Mutational analysis of a minibinder against an IS200/IS605 family transposase

The surface that the binder covers on its target, a bacterial IS200/IS605 family transposase, is made of loops. These come from separate parts of the chain and present a mixture of aromatic, aliphatic and charged side chains. The binder is a helical minibinder of 84 residues. Every structure and effect described here is a prediction, and none rests on a binding measurement.

The target sequence is: MRKPYTQLFVHLVWATWDRLPLLDHALRPRVYRCIQAEAFKVGCEVGAIGGIEDHVHVLARCSPAVSVSNLVKQIKGSSSRMVQRELRPGEFFKWQGSYGAFSIAETNIQAVRRYIRRQEEHHRTGRLNATLERTVIDD

The starting binder sequence is: MSREERAEREFRRLIERLSAKDPEVRRLGERFLADLRRTRGLSPPAQERASRMATVAFLRGLPPADWDEVFKRVRRLRRARRRR

A model of the two together, with the target as the first chain:
């Protein structure tokens, strides 16, 4: 079977439950590594991961066979189980039930990568991209 | 009775019930209330950060089976207090 040429990029964002500051500096790299490995298993390559103590941003290039909902289910579920079972047993950890997902044009990839890599700076200064921070539908 | 007083009473009632199985829960609950009280003099952003940290510390001391019920009371208490 011939592989198609695709440039399918998504930006994903989701928070911890009630935005509690559960992702401390020691935990983040291990959570990010799990997300990267699990995304690879379902056919996505992570180009950037970042965030602060209460949310995560992921930029991923995905195979055309991958549903966004299945990708998110896999990476949130696996990372939550790893934290609860292996990294911090007995400590409260829970993701929010929702997430934001946005298709990203190839010409915007580097700007999105920079935004993800500078999350602490953006949240400290208030220079936020409101679209990329949205995880819920407004009523 | 104020919303804060009602929320605190409901929180204490839950803590008392849980402490029948684990007396340490009473100590943790009182520590949490004290932590929340200490945030009253902080700016609104600092108060929110401190109350979130107090919440994390409290939930860590509880078995997973209790988290959902306790969190509901904690959220109500934090919301009632913020309106001051």
């Amino acid at each position: 079977m011939r592989k198609p040429y695709t440039q399918l990029f998504v930006h994903l964002v989701w928070a911890t439950w009630d935005r509690l500051p559960l992702l401390d500096h020691a935990l983040r790299p291990r959570v990010y590594r799990c997300i990267q490995a699990e995304a690879f298993k379902v056919g996505c390559e992570v180009g950037a991961i970042g965030g602060i103590e209460d949310h995560v941003h992921v930029l991923a290039r995905c195979s055309p066979a991958v549903s966004v909902s299945n990708l998110v289910k896999q990476i949130k579920g696996s990372s939550s189980r790893m934290v609860q079972r292996e990294l911090r047993p007995g400590e409260f950890f829970k993701w929010q039930g929702s997430y934001g997902a946005f298709s990203i044009a190839e010409t915007n990839i580097q700007a999105v990568r920079r935004y993800i890599r500078r999350q602490e700076e953006h949240h400290r200064t208030g220079r936020l991209n409101a679209t990329l921070e949205r995880t819920v539908i407004d009523d | 009775m104020s919303r804060e007083e009602r929320a605190e009473r409901e929180f204490r009632r839950l803590i008392e019930r849980l402490s029948a199985k684990d007396p340490e829960v009473r100590r943790l609950g009182e520590r949490f209330l004290a932590d929340l009280r200490r945030t009253r003099g902080l700016s609104p952003p600092a108060q929110e950060r401190a109350s979130r940290m107090a919440t994390v510390a409290f939930l860590r001391g509880l078995p997973p089976a209790d988290w959902d019920e306790v969190f509901k009371r904690v959220r109500r208490l934090r919301r009632a207090r913020r309106r001051r």

Each trial mutates the best design so far, called the working design, and is judged against it. At the outset this is the starting design, which the calculation cannot place reliably on the target.

Trial 1 combines Arg52Ser and Arg60Lys in helix 3 of the binder, where neither arginine has an assignable target contact. The pair is disfavored by the calculation. The mutant also lacks a dependable placement, and the effect of removing one positive charge cannot be separated from that of reshaping another.

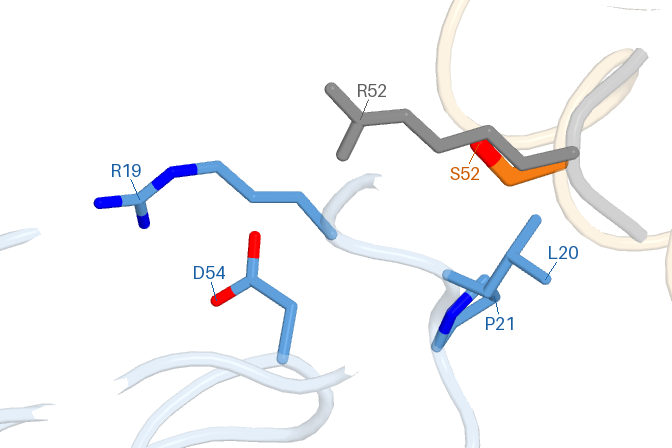
Arg52Ser is shown near target Arg19, Leu20, Pro21 and Asp54, with the old side chain in gray, the new one in orange and the target's residues in blue. Throughout, dashed lines are the polar contacts of just the one model drawn; some don't hold up in repeat predictions, and the text doesn't count them.

Trial 2 makes the single mutation Arg60Ala, cutting an arginine with undefined partners back to a methyl group. Predicted binding is reduced. No reliable contacts emerge for the alanine, so it is only an inference that the length or charge of arginine is useful here.

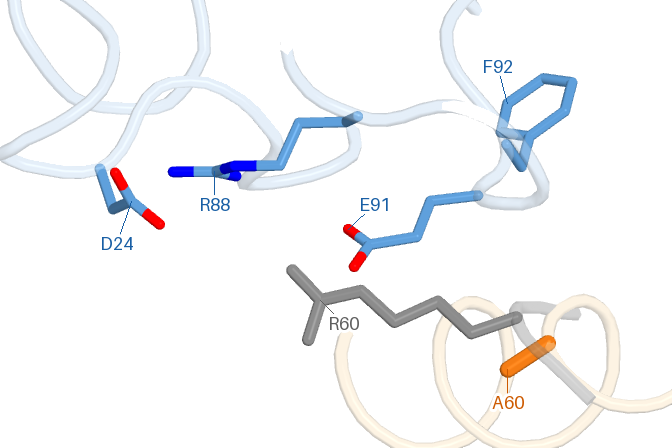
Arg60Ala is shown with target Asp24, Arg88, Glu91 and Phe92.

In trial 3, Leu59Trp enlarges a side chain in helix 3 while Trp67Val shrinks one in helix 4. What the original residues touch is unknown. The mutant is expected to be a weaker binder. Its position on the target stays uncertain, and either change in bulk could be responsible.

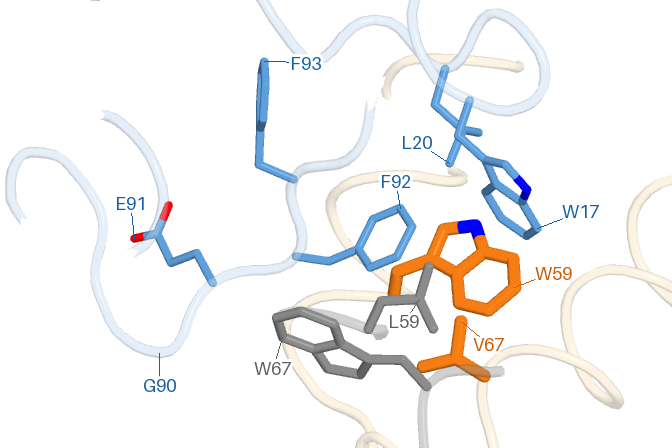
Leu59Trp and Trp67Val appear with target Trp17, Leu20 and Gly90 to Phe93.

Trial 4 pairs Arg52Lys in helix 3 with Arg78His in helix 4, again replacing residues with no established partners. Predicted binding is essentially unchanged, and the mutations are not kept. This variant can nevertheless be placed: binder Lys52 donates a hydrogen bond to the backbone of target Arg19 and lies against target Leu20 and Pro21, while binder His78 makes no consistent contact. Lysine plausibly suits this loop by offering a hydrocarbon stem and a polar tip, but a better defined complex need not be a more favorable one.

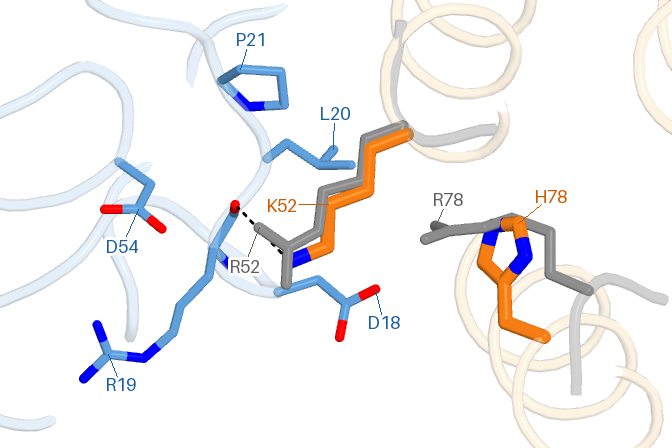
Arg52Lys and Arg78His are drawn with target Asp18 to Pro21 and Asp54.

Trial 5 introduces Leu59Met in helix 3, at a leucine whose contacts are unresolved. The calculation has no real preference between the two, and the leucine stays. The complex remains ill defined, although methionine may be tolerated because it is flexible, hydrophobic and similar in size.

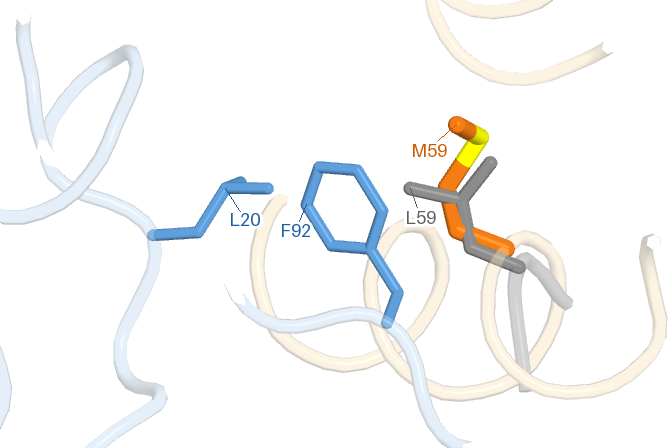
Leu59Met is shown beside target Leu20 and Phe92.

In trial 6, Trp67His puts a smaller, more polar ring in helix 4, in place of a tryptophan with no known partner. Predicted binding is about the same, so the working design is retained. In the mutant, binder His67 rests against target Phe92. A single ring appears able to fit beside this aromatic residue, though here it brings no net gain.

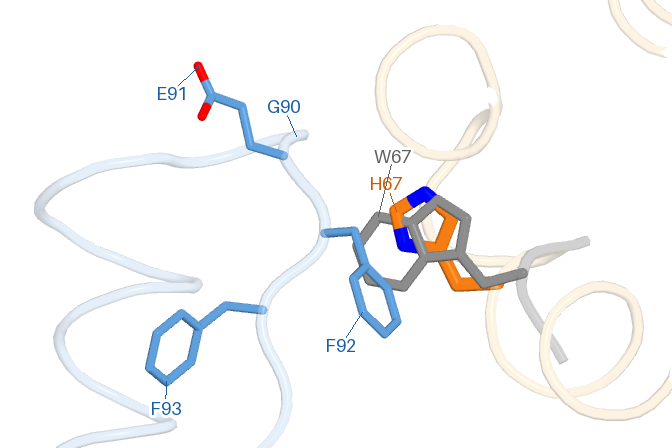
Trp67His appears with the target segment from Gly90 to Phe93.

Trial 7, Val56Trp, replaces a compact helix 3 residue, whose contacts cannot be assigned, with the largest aromatic side chain. The mutation is predicted to weaken binding. Crowding is a possible cause, but there is no trustworthy model of the complex to show it.

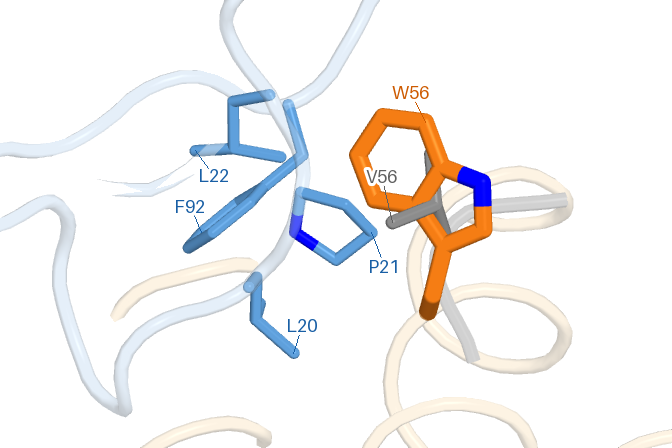
Val56Trp is drawn with target Leu20, Pro21, Leu22 and Phe92.

Trial 8 places branched aliphatic residues in helices 3 and 4 through Arg52Val and Trp67Ile, at positions with no defined contacts in the working design. The calculation disfavors the combination. No convincing binding arrangement results, and the loss cannot be attributed to either mutation alone.

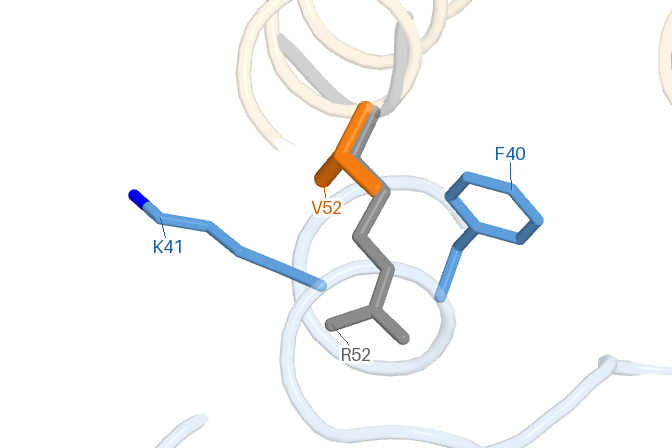
Arg52Val is shown near target Phe40 and Lys41, with the old binder superimposed on the new pose.

Trial 9 combines Leu59Thr in helix 3 with Asp68Val in helix 4, where the partners of the old residues are likewise undetermined. Predicted binding is reduced. One position loses hydrophobic bulk, the other loses a charge, and both gain residues that form helices poorly, but the uncertain placement leaves the cause open.

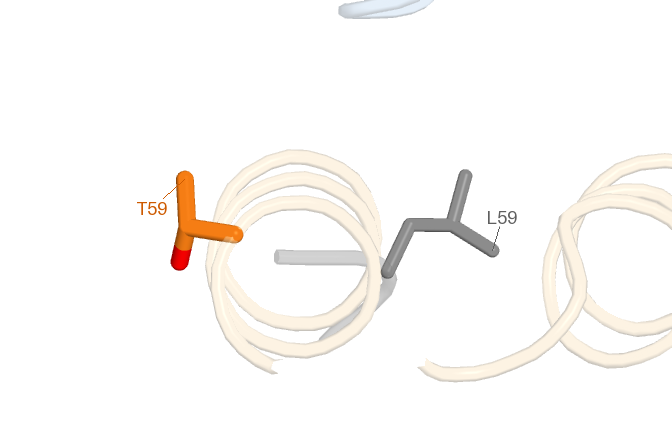
Leu59Thr is shown with the old binder superimposed on the new pose and no target residue near enough to draw.

In trial 10, Phe71Trp enlarges an aromatic residue of helix 4 whose target neighbors are unresolved. This variant is expected to be a weaker binder. It too has no settled position, so the suggestion that the double ring is too broad remains tentative.

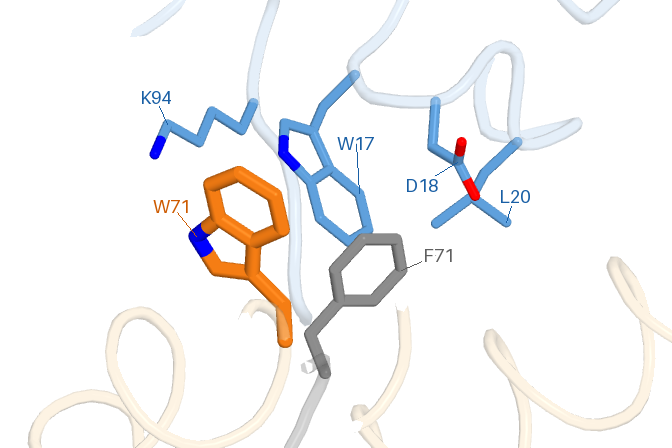
Phe71Trp appears with target Trp17, Asp18, Leu20 and Lys94.

Trial 11 makes Thr55Val in helix 3, exchanging a hydroxyl for a methyl group on a residue with no assigned contact. The mutation is disfavored by the calculation. Since the two side chains have nearly the same shape, the hydroxyl may matter, but no dependable contacts are available to explain how.

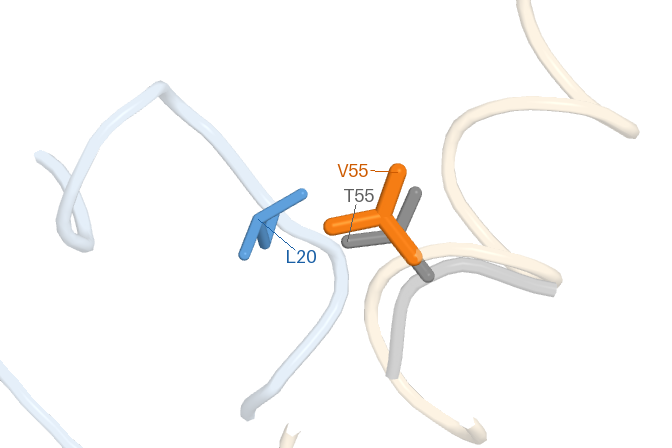
Thr55Val is shown beside target Leu20.

Trial 12 returns to binder Val56 in helix 3, still without defined partners, and makes Val56Phe. Predicted binding is reduced. The mutant cannot be placed with confidence, but phenylalanine and tryptophan now give the same answer, which suggests that this position has little room for an aromatic ring.

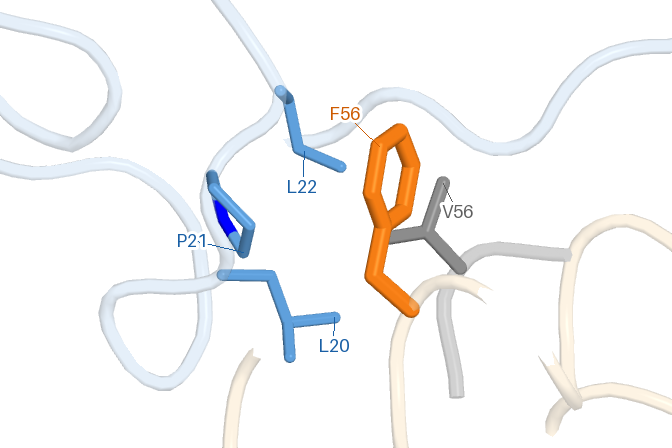
Val56Phe is drawn with target Leu20, Pro21 and Leu22.

Trial 13 makes Trp67Phe in helix 4, replacing the tryptophan, whose contacts are unknown, with a single nonpolar ring. Predicted binding is greatly improved, and the mutant becomes the working design. The binder now has a defined position, yet its Phe67 makes no persistent contact with the target, so direct contacts do not explain the gain. The smaller ring may let the binder's helices settle into a more suitable arrangement. Histidine gives no such benefit, which hints that nonpolar character matters along with size, while valine and isoleucine appear only in double mutants and cannot be judged separately.

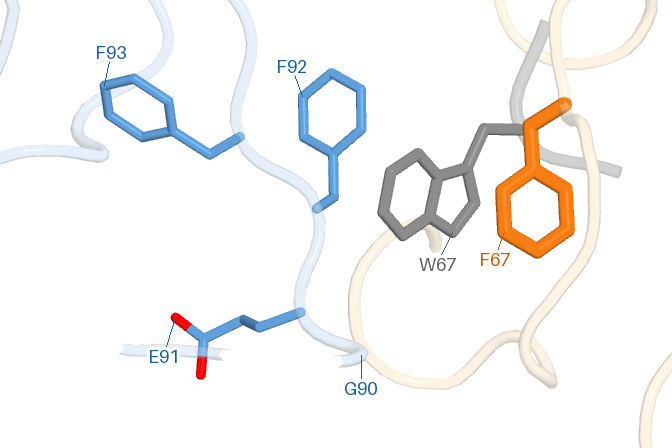
Trp67Phe is shown with target Gly90, Glu91, Phe92 and Phe93.

Trial 14 introduces Arg78Tyr in helix 4, where the arginine of the working design forms a salt bridge with target Asp18. The mutation is predicted to weaken binding greatly, and it is discarded. The binder loses its reliable placement, probably in part because a neutral ring cannot replace the charge pairing. The uneventful Arg78His of trial 4 is compatible with this reading, since it accompanies another mutation in a design with no established salt bridge to lose.

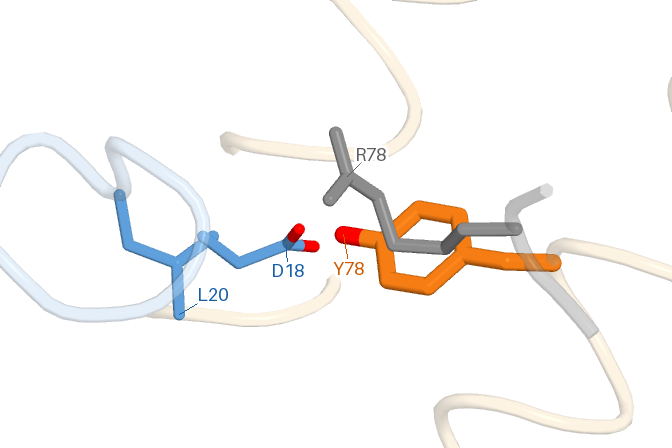
Arg78Tyr appears with target Asp18 and Leu20.

Trial 15 combines Ala46Glu in helix 3 with Arg81Leu in helix 4. Neither original residue touches the target consistently. The pair is favored by the calculation, and both mutations are carried forward. The new side chains also lack lasting target contacts, but elsewhere binder Pro64 now meets target Gly90, and binder Phe67 settles against target Glu91 and Phe92. The effect therefore seems indirect. Lowering the positive charge of this arginine-rich binder may adjust how its helices sit, although the share of each mutation is unknown.

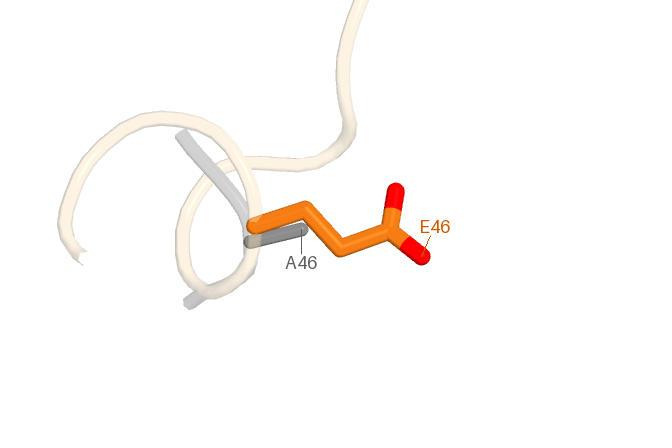
Ala46Glu is shown with no target residue close enough to be drawn.

Trial 16 repeats Phe71Trp on the current working design, in which the helix 4 phenylalanine lies against target Trp17, Phe92 and Lys94. The mutant is expected to be a much weaker binder and is set aside. Its position on the target is no longer well defined. Together with trial 10, this suggests that the wide, rigid indole ring fits poorly among these side chains.

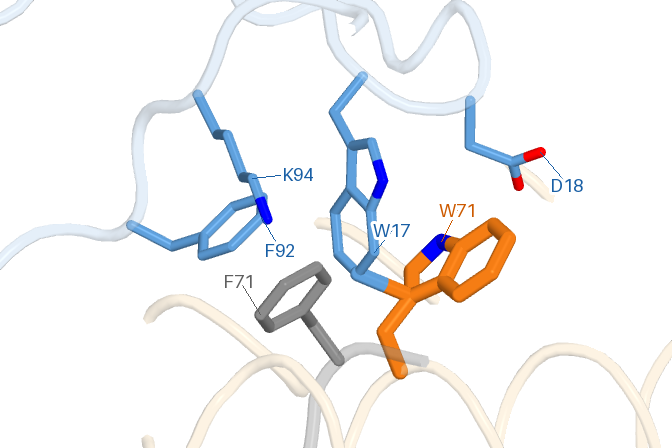
Phe71Trp is drawn with target Trp17, Asp18, Phe92 and Lys94.

Trial 17 makes Phe71Arg, replacing the same ring next to target Trp17, Phe92 and Lys94 with a long, charged side chain. The mutation is predicted to strengthen binding and enters the working design. Binder Arg71 keeps these neighbors, with apparent costs: its charge lies near that of target Lys94, and binder Arg78 loses a hydrogen bond to the backbone of target Asp18. A likely compensation is cation–π attraction between the guanidinium group and the target's aromatic rings. Arginine is also flexible, and so may adapt to a space that tryptophan cannot.

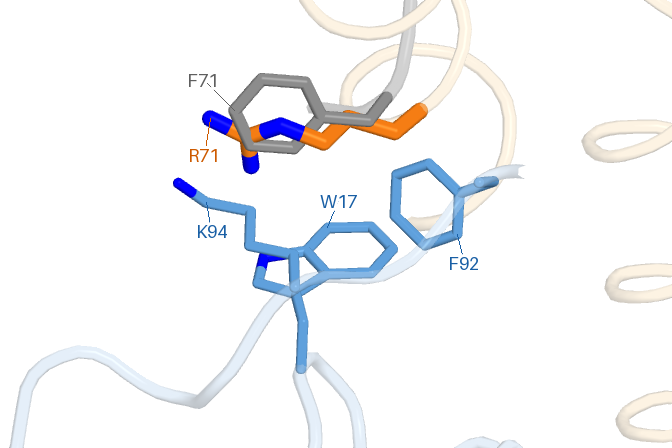
Phe71Arg is shown with target Trp17, Phe92 and Lys94.

In trial 18, Leu59Ile exchanges the helix 3 leucine that rests on target Phe92 for its isomer. Predicted binding is sharply reduced, and the leucine is kept. Binder Ile59 still touches target Phe92, so the contacts alone do not account for the loss. Isoleucine branches closer to the backbone, which may disturb the helix or the fit. This would agree with the earlier tolerance of unbranched methionine and with the disfavored double mutant containing threonine, which branches as isoleucine does.

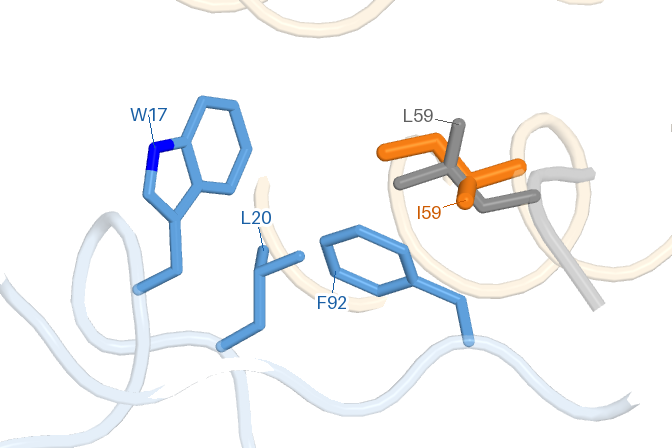
Leu59Ile appears with target Trp17, Leu20 and Phe92.

Trial 19 introduces Arg60Pro in helix 3. The arginine lies along target Glu91 and forms a salt bridge with it, while also sitting near the positive charge of target Arg88. The mutation is strongly disfavored by the calculation and is not adopted. No reliable complex remains. Proline removes the charge pairing and may also distort the helix, and the milder loss with alanine in the starting design suggests that the side chain itself contributes.

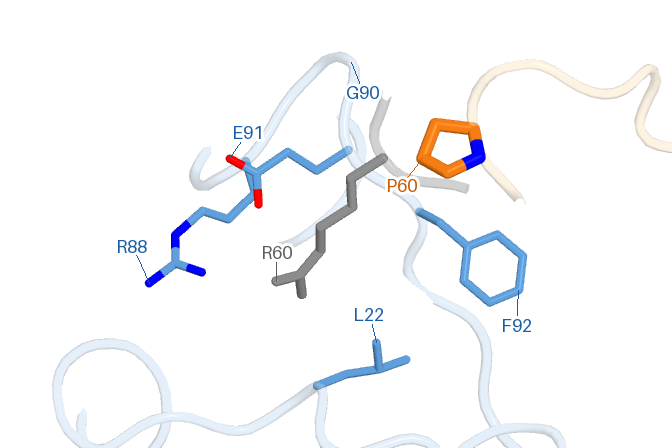
Arg60Pro is drawn with target Leu22, Arg88, Gly90, Glu91 and Phe92.

The best design overall is that of trial 17, which carries Ala46Glu, Trp67Phe, Phe71Arg and Arg81Leu. It is expected to be a far stronger binder than the starting design, and its interface is predicted with confidence.

Its sequence is: MSREERAEREFRRLIERLSAKDPEVRRLGERFLADLRRTRGLSPPEQERASRMATVAFLRGLPPADFDEVRKRVRRLRRALRRR

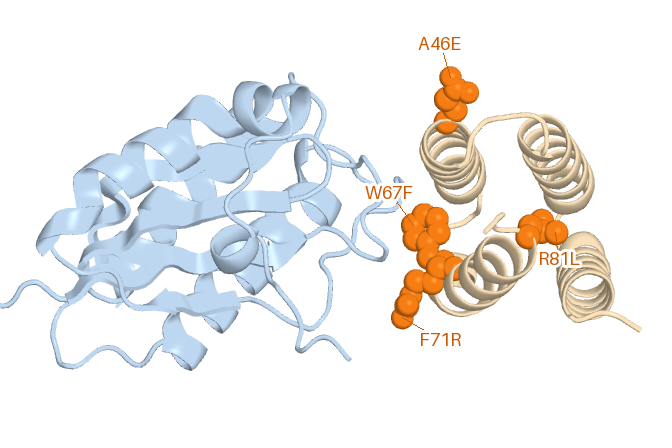
The whole final complex is shown with the target in pale blue, the binder in pale orange and the side chains that differ from the start as orange spheres.

The predictions favor a binder that lays two helices across the target's loops, with nonpolar contacts flanked by salt bridges. On binder helix 3, Thr55 meets target Leu20, the compact Val56 meets target Leu20, Pro21 and Leu22, and Leu59 meets target Phe92. Long, positive side chains bracket this group. Binder Arg52 runs along target Arg19 to Pro21 and pairs with target Asp54, while binder Arg60 pairs with target Glu91.

On binder helix 4, Pro64 sits against target Gly90. The calculation prefers phenylalanine at position 67, beside target Glu91 and Phe92, and arginine at position 71, against target Trp17, Phe92 and Lys94. Binder Arg75 covers target Trp17 and Asp18, and binder Arg78 and Arg79 form salt bridges with that aspartate. Binder positions 64, 75 and 79 are never varied, so their roles rest on modelled contacts alone. Away from the interface, binder Glu46 and Leu81 are favored as a pair.

The predictions argue against aromatic bulk at binder position 56, tryptophan at 67 or 71, alanine or proline in place of Arg60, and tyrosine in place of Arg78. They also disfavor valine at 55 and isoleucine at 59, so even a substitution that preserves size can reduce predicted binding to this surface.